User: The target is a DUF433 domain-containing protein from Planctomycetota.

Target sequence: MTMTASWISKKPDRCGGDACIRETRIPVWVLVNYRRLGASDADVLRAYPGLTPADLEAAWEYAAASLAEIDSDIRENEEGAAGFVE

Starting antibody Fv: VH: EVQLVQSGAEVKKPGESLKISCKGSGYNFKYYWIGWVRQMPGKGLEWMGDILPKYDLITYSEKFKVQVTISADKSISTAYLQWSSLKASDTAMYYCARLAYVDGTPLMGPLGYWGQGTLVTVSS VL: DIVMTQTPLSLSVTPGQPASISCRSSQSLQLSGGLTPLHWYLQKPGQSPQLLIYKVSNRFSGVPDRFSGSGSGTDFTLKISRVEAEDVGVYYCSQSFLGQHTFGQGTKVEIK

Predicted starting complex, target first:
Amino acid sequence: MTMTASWISKKPDRCGGDACIRETRIPVWVLVNYRRLGASDADVLRAYPGLTPADLEAAWEYAAASLAEIDSDIRENEEGAAGFVE
Amino acid sequence: EVQLVQSGAEVKKPGESLKISCKGSGYNFKYYWIGWVRQMPGKGLEWMGDILPKYDLITYSEKFKVQVTISADKSISTAYLQWSSLKASDTAMYYCARLAYVDGTPLMGPLGYWGQGTLVTVSS
Amino acid sequence: DIVMTQTPLSLSVTPGQPASISCRSSQSLQLSGGLTPLHWYLQKPGQSPQLLIYKVSNRFSGVPDRFSGSGSGTDFTLKISRVEAEDVGVYYCSQSFLGQHTFGQGTKVEIK
């Protein structure tokens, strides 16, 4: 299997350009946020049973190399919630 | 103010399809999880699933994942719950509810804001 | 699946007296960071549910201070220090561990 080529994608039609696991709609920032809130890898795999331990390892490696990006994604999603009317 | 306004009551027959709606206003719709909660007559609350509209990221309860489809249309700030073939056992009140962002827990937060409910009656 | 079990299922209270509702989860809700996604809701007769308490002990906006929550791990309690007539309805505990939600069976609170 081609681990590096398919592990993290940034396709506009999946996650609006945000980093996602493989061809899923699961953003890396969501997984990182769970981990920061104290979830174990086992907890995350139970919540997302379509993911594998290798998927999580890839997400953690990506996040470690791209911390500012992931923090910005988390902040954008938290701040986008504030009393804004469209 | 945050408001969730649901579509009106439905009276249907077994085997018919149905799509009910939940329109959110007073907040940035695409950033908040919207969940669906069933309450059968005289019974408690059952979470069915939710959606984060920004990503069309859907999480289903194991019980409901093959029974209903959850979707959203960000362009009109509306979430949907739909059945392809209703059963009499689908007779219930259906609530939509938005997660509350309190103290930085958007992913494991409570259901802070609730719609008025949509009564679905399925009888032959 | 995390099962939430409430006791009692029905509670009849004299106005002005305290009430206490227990909620037990089938597994620990406490994450390593101390986060415990355990919440309490009230559904008054003929109304939609409303959030009362989130993350064990935090009162949601507009909730009177006579409502308090406590507990850890698998055992949680909602207390109403002085029950008022407007407090009647069905109380639900709920967990939202990693985005999956389950509710207790509900506790009907009535005034006697």

Advisor: All structures and binding outcomes here are computed, not measured.

User: Each chain is numbered sequentially, with H: and L: marking the heavy and light chains and target residues unprefixed. The first step combines H:Y31A and L:L31R. The tyrosine rests against N77 and G80, the leucine against G38 and A39. What happens?

Advisor: Predicted affinity is lower, so the starting design remains the parent sequence. H:A31 only grazes G80 and A81, and L:R31 finds no lasting contact. The H:K54 salt bridge to E76 and an L:S32 hydrogen bond to G38 disappear. Lost packing at either position could be responsible.

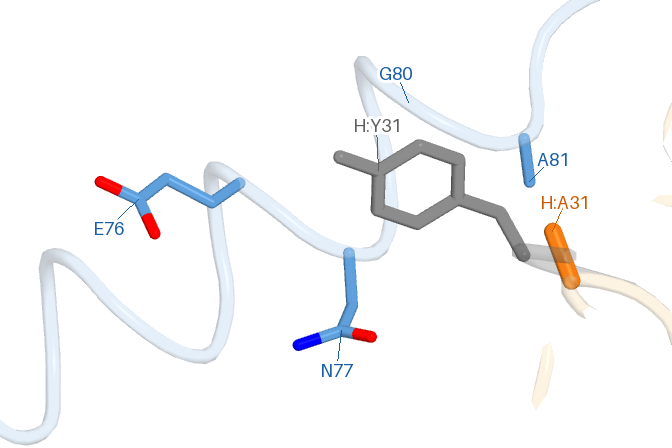
H:Y31A near E76, N77, G80 and A81, with the old side chain gray, the new one orange and target residues blue. Only one of the repeated predictions is pictured each time, with dashes for its possible hydrogen bonds; the text goes by what most predictions agree on, which may be fewer bonds.

User: What about H:L57I with L:L31I? H:L57 touches I26 and P27, and L:L31 touches G38 and A39.

Advisor: The pair scores below the parent sequence and is dropped. Its modelled placement is too uncertain to explain why.

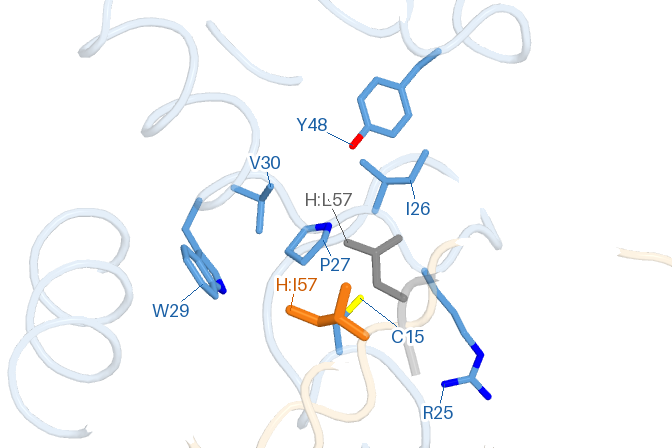
H:L57I amid target residues including R25, I26 and P27.

User: Next come H:Y101I and L:G99W. The tyrosine lies against E78 and A81, while the glycine just brushes Y34.

Advisor: Predicted affinity is about the same, and neither is kept. H:I101 has no stable contact, whereas L:W99 meets Y34, D43, V44 and A47. Gains and losses may cancel.

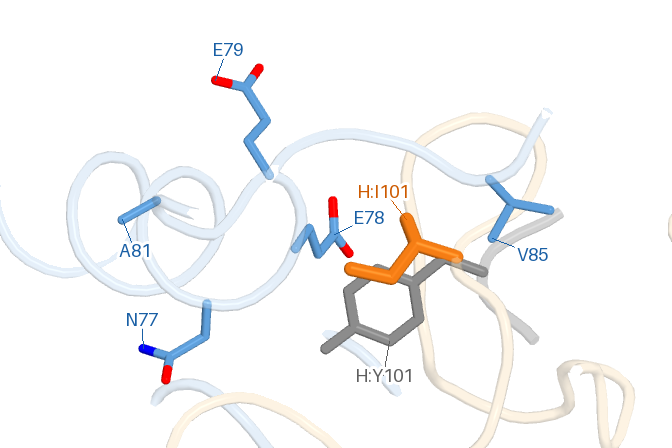
H:Y101I with nearby N77, E78 and A81.

User: In CDR-L3, L:L98 nestles among Y34, A39, D43, V44 and A47. What does L:L98Y do?

Advisor: It scores level with the parent sequence, which stays. The binder shifts, and the tyrosine packs against D43 and hydrogen-bonds to it. That bond and a new H:V102 contact with E78 may offset the lost hydrophobic packing.

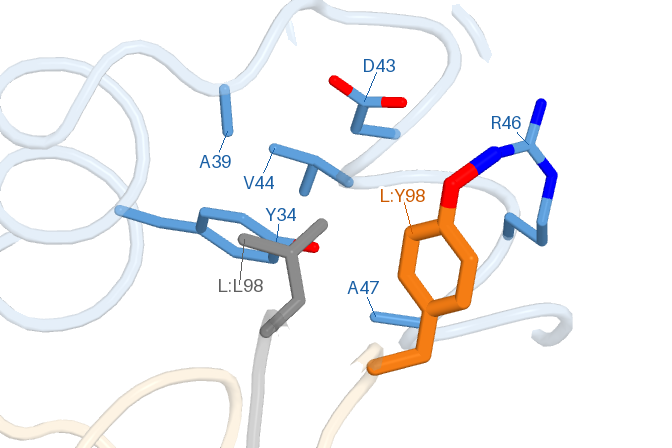
L:L98Y beside Y34, A39, D43, V44, R46 and A47.

User: And H:Y55F? This CDR-H2 tyrosine contacts C15, D18, P27 and W29, hydrogen-bonding to D18 and W29.

Advisor: Predicted binding hardly changes, and the tyrosine stays. Phenylalanine loses those hydrogen bonds but still touches W29, and a new bond between its backbone and that of C15 may compensate.

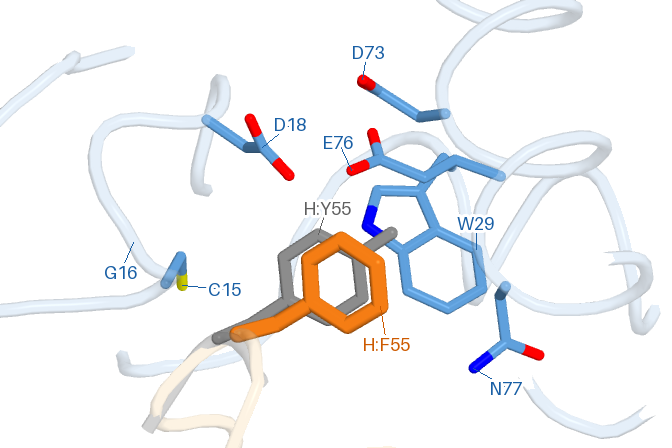
H:Y55F near C15, D18 and W29, with the old binder overlaid on the new pose.

User: H:G26 in CDR-H1 only skims F84. How does H:G26H fare?

Advisor: Predicted affinity is essentially unchanged, so the parent sequence stands. Histidine also only skims F84, suggesting a peripheral position.

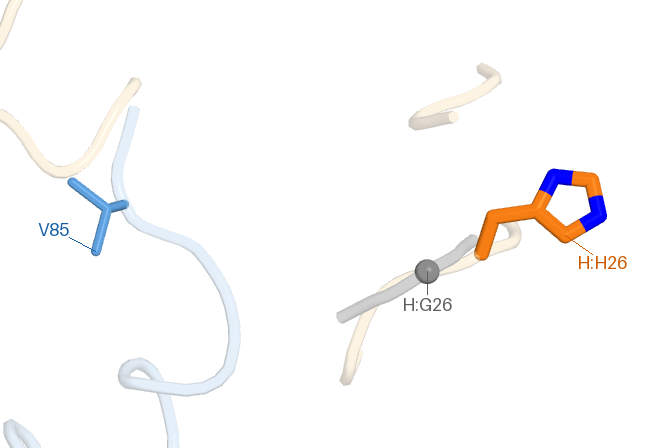
H:G26H shown with target residue V85.

User: L:F97I replaces a CDR-L3 ring that leans on D43. What follows?

Advisor: It is predicted to improve binding and enters the parent sequence. The isoleucine makes no persistent contact itself, but H:K54 and H:Y55 gain hydrogen bonds to N77, as does H:T105 to E78. Removing the ring may let the heavy chain settle more favorably.

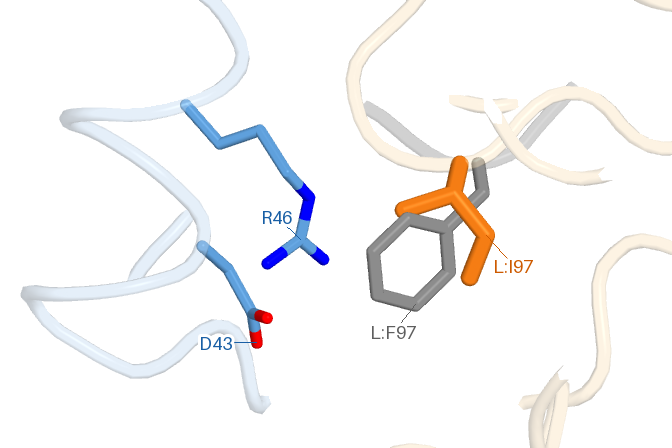
L:F97I beside D43 and R46.

User: H:Y32 in CDR-H1 touches A81 and hydrogen-bonds to its backbone. What about H:Y32L?

Advisor: Predicted affinity is higher, and this mutation is carried forward too. Leucine keeps the A81 packing without the bond. H:Y101 gains a hydrogen bond to the E78 backbone and H:P106 reaches A81, although contacts with E86 are lost. The smaller side chain may help CDR-H3 fit against this helix.

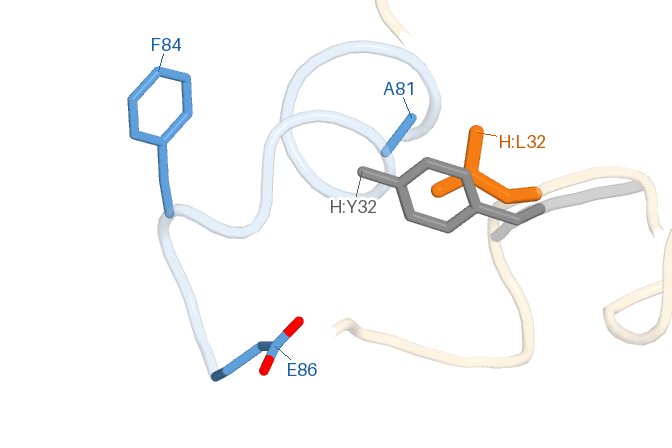
H:Y32L near A81, F84 and E86.

User: H:Y101 now has that bond and lies along E78, A81 and A82. How does H:Y101F compare?

Advisor: It scores about even with the parent sequence and is not adopted. The ring keeps the same packing, so the hydroxyl appears dispensable.

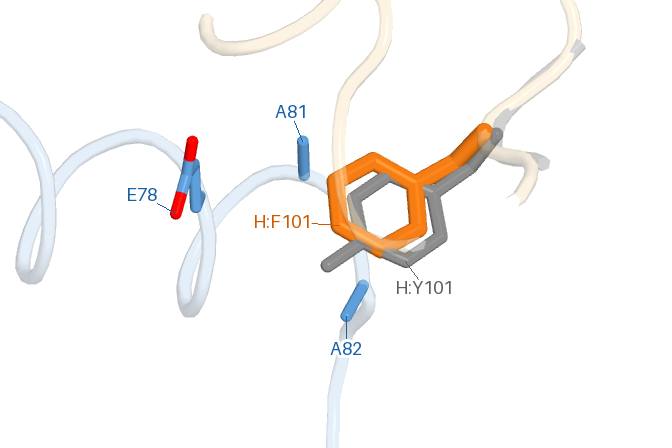
H:Y101F alongside E78, A81 and A82.

User: The next step is H:Y31L, where the tyrosine currently covers N77, G80 and A81.

Advisor: This is predicted to impair binding, so tyrosine remains. Leucine retains G80 and A81 but loses N77, and the H:K54 salt bridge to E76 breaks, as in the alanine variant. The ring's reach probably supports both contacts.

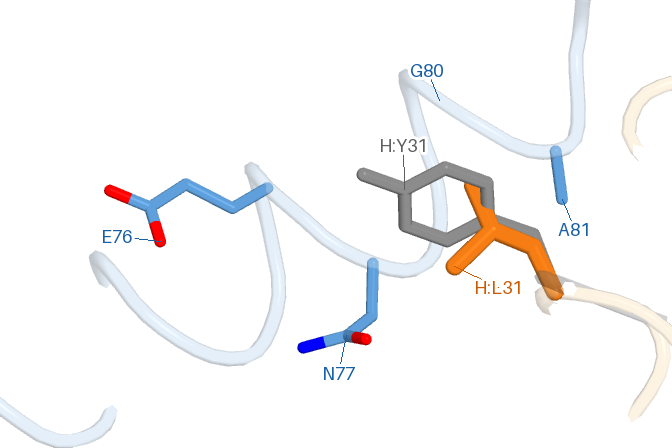
H:Y31L facing E76, N77, G80 and A81.

User: What of H:L107R with L:L35R? The CDR-H3 leucine contacts N33, Y34 and L37, and the CDR-L1 leucine also meets L37.

Advisor: Predicted affinity is far lower, and both leucines stay. H:R107 touches and hydrogen-bonds to Y34 but leaves N33 and L37, while L:R35 still meets L37. Hydrogen bonds to the E78 and G38 backbones vanish elsewhere. Charges likely suit this largely hydrophobic patch poorly, though the mutations' separate effects are unknown.

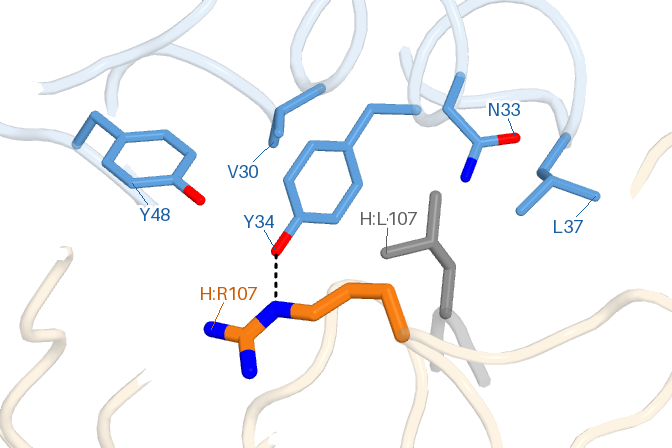
H:L107R among V30, N33, Y34, L37 and Y48.

User: L:L98 still sits among Y34, A39, D43, V44 and A47. What does L:L98K give?

Advisor: It scores below the parent sequence and is set aside. Lysine abandons that pocket and lies against R46. Lost packing and repulsion between positive charges are plausible causes.

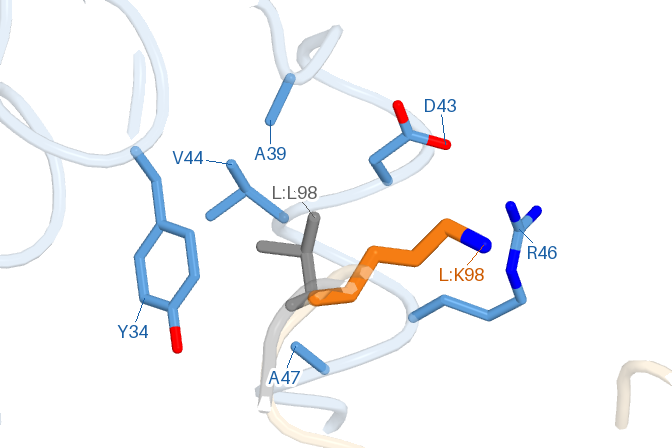
L:L98K with Y34, A39, D43, V44, R46 and A47.

User: Now H:L57I is paired with L:Q100E. The leucine touches I26, and the glutamine scarcely reaches A47.

Advisor: Together they are predicted to impair binding severely, so neither is kept. H:I57 trades I26 for R25 and P27, L:E100 still scarcely reaches A47, and L:L98 loses A39 and V44. Altered branching or a charge beside the pocket could be responsible, but the contacts do not readily explain so large a drop.

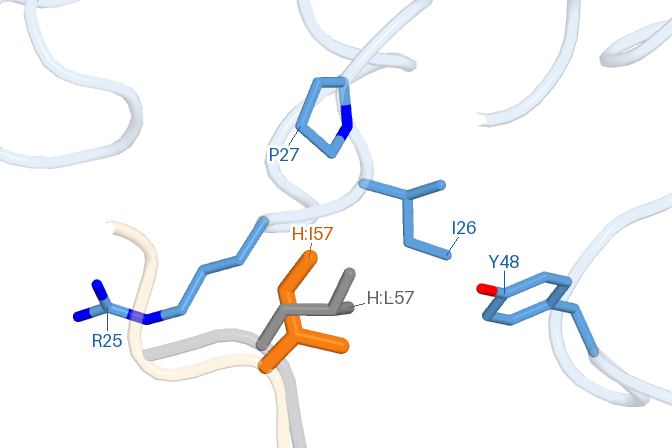
H:L57I next to R25, I26, P27 and Y48.

User: How does H:Y55F fare in the current parent sequence? Besides its earlier contacts, the tyrosine now hydrogen-bonds to N77 and, through its backbone, to R25.

Advisor: This time predicted affinity is lower, and tyrosine is retained. Phenylalanine touches C15, D18, P27, W29 and N77 but forms no hydrogen bonds. The hydroxyl may matter more with N77 engaged, and the earlier backbone bond to C15 does not appear.

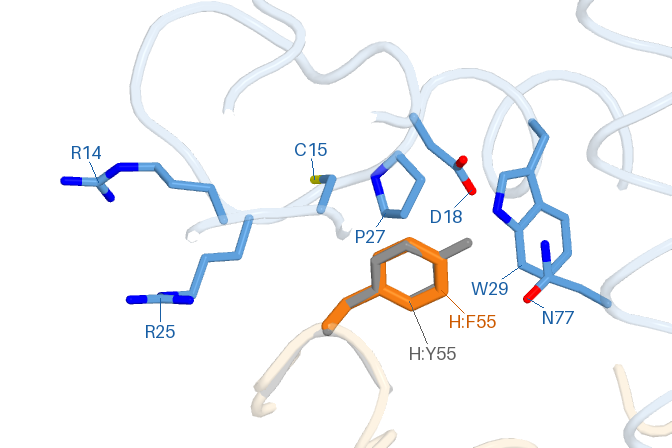
H:Y55F surrounded by residues including C15, D18, P27, W29 and N77.

User: What about L:L98V with L:Q100L? The leucine fills the pocket around Y34 and V44, while the glutamine grazes A47.

Advisor: The pair scores above the parent sequence, and both are kept. L:V98 contacts Y34, D43, V44 and A47, and its backbone hydrogen-bonds to Y34. L:L100 packs against R46 and A47. Nearby, L:I2 reaches R46, L:I97 meets D43, and L:S32 gains a backbone bond with G38. Broader nonpolar coverage of the helix probably helps, though neither mutation can be credited alone.

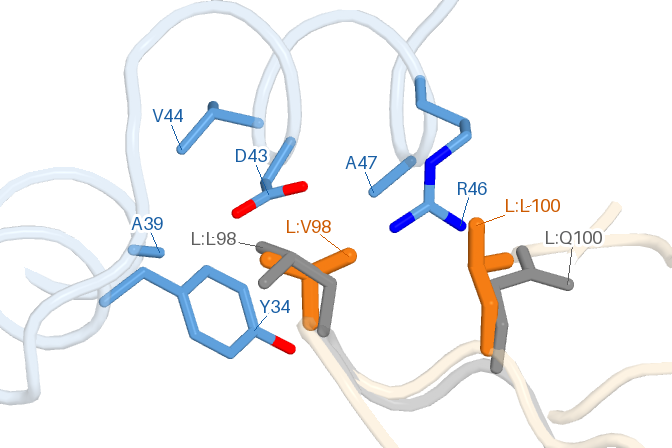
L:L98V and L:Q100L with Y34, A39, D43, V44, R46 and A47.

User: Which design is best overall?

Advisor: The one carrying H:Y32L, L:F97I, L:L98V and L:Q100L. Its predicted affinity is far higher than the starting design's, and its interface is modelled with confidence.

Final sequence: VH: EVQLVQSGAEVKKPGESLKISCKGSGYNFKYLWIGWVRQMPGKGLEWMGDILPKYDLITYSEKFKVQVTISADKSISTAYLQWSSLKASDTAMYYCARLAYVDGTPLMGPLGYWGQGTLVTVSS VL: DIVMTQTPLSLSVTPGQPASISCRSSQSLQLSGGLTPLHWYLQKPGQSPQLLIYKVSNRFSGVPDRFSGSGSGTDFTLKISRVEAEDVGVYYCSQSIVGLHTFGQGTKVEIK

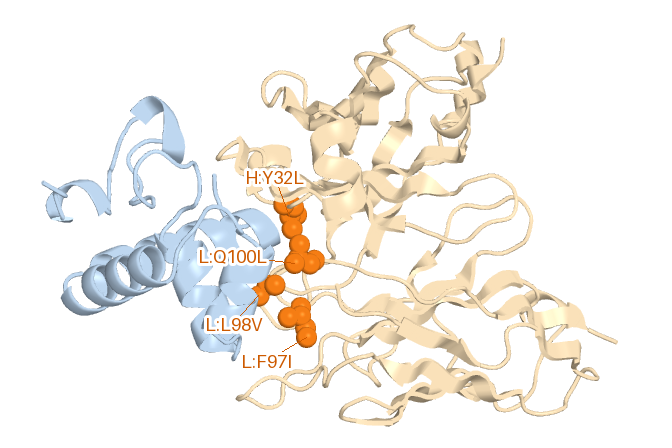
The final complex, with the target pale blue, the binder pale orange and side chains that differ from the start as orange spheres.

User: What does this target want from a binder?

Advisor: The predictions favor tyrosine at H:55, bonding to D18, W29 and N77, and at H:31, beside the H:K54 salt bridge to E76. Around A81 they favor leucine at H:32 and accept either tyrosine or phenylalanine at H:101.

From Y34 to A47, they favor aliphatic side chains: leucines at H:107 and L:35, isoleucine at L:97, and valine at L:98 paired with leucine at L:100.

They argue against adding charge along that stretch, since every variant doing so has lower predicted affinity, although only L:L98K isolates the effect. Shrinking H:Y31 is also disfavored, and leucine is the safer choice at H:57, where isoleucine appears only in lower-scoring pairs.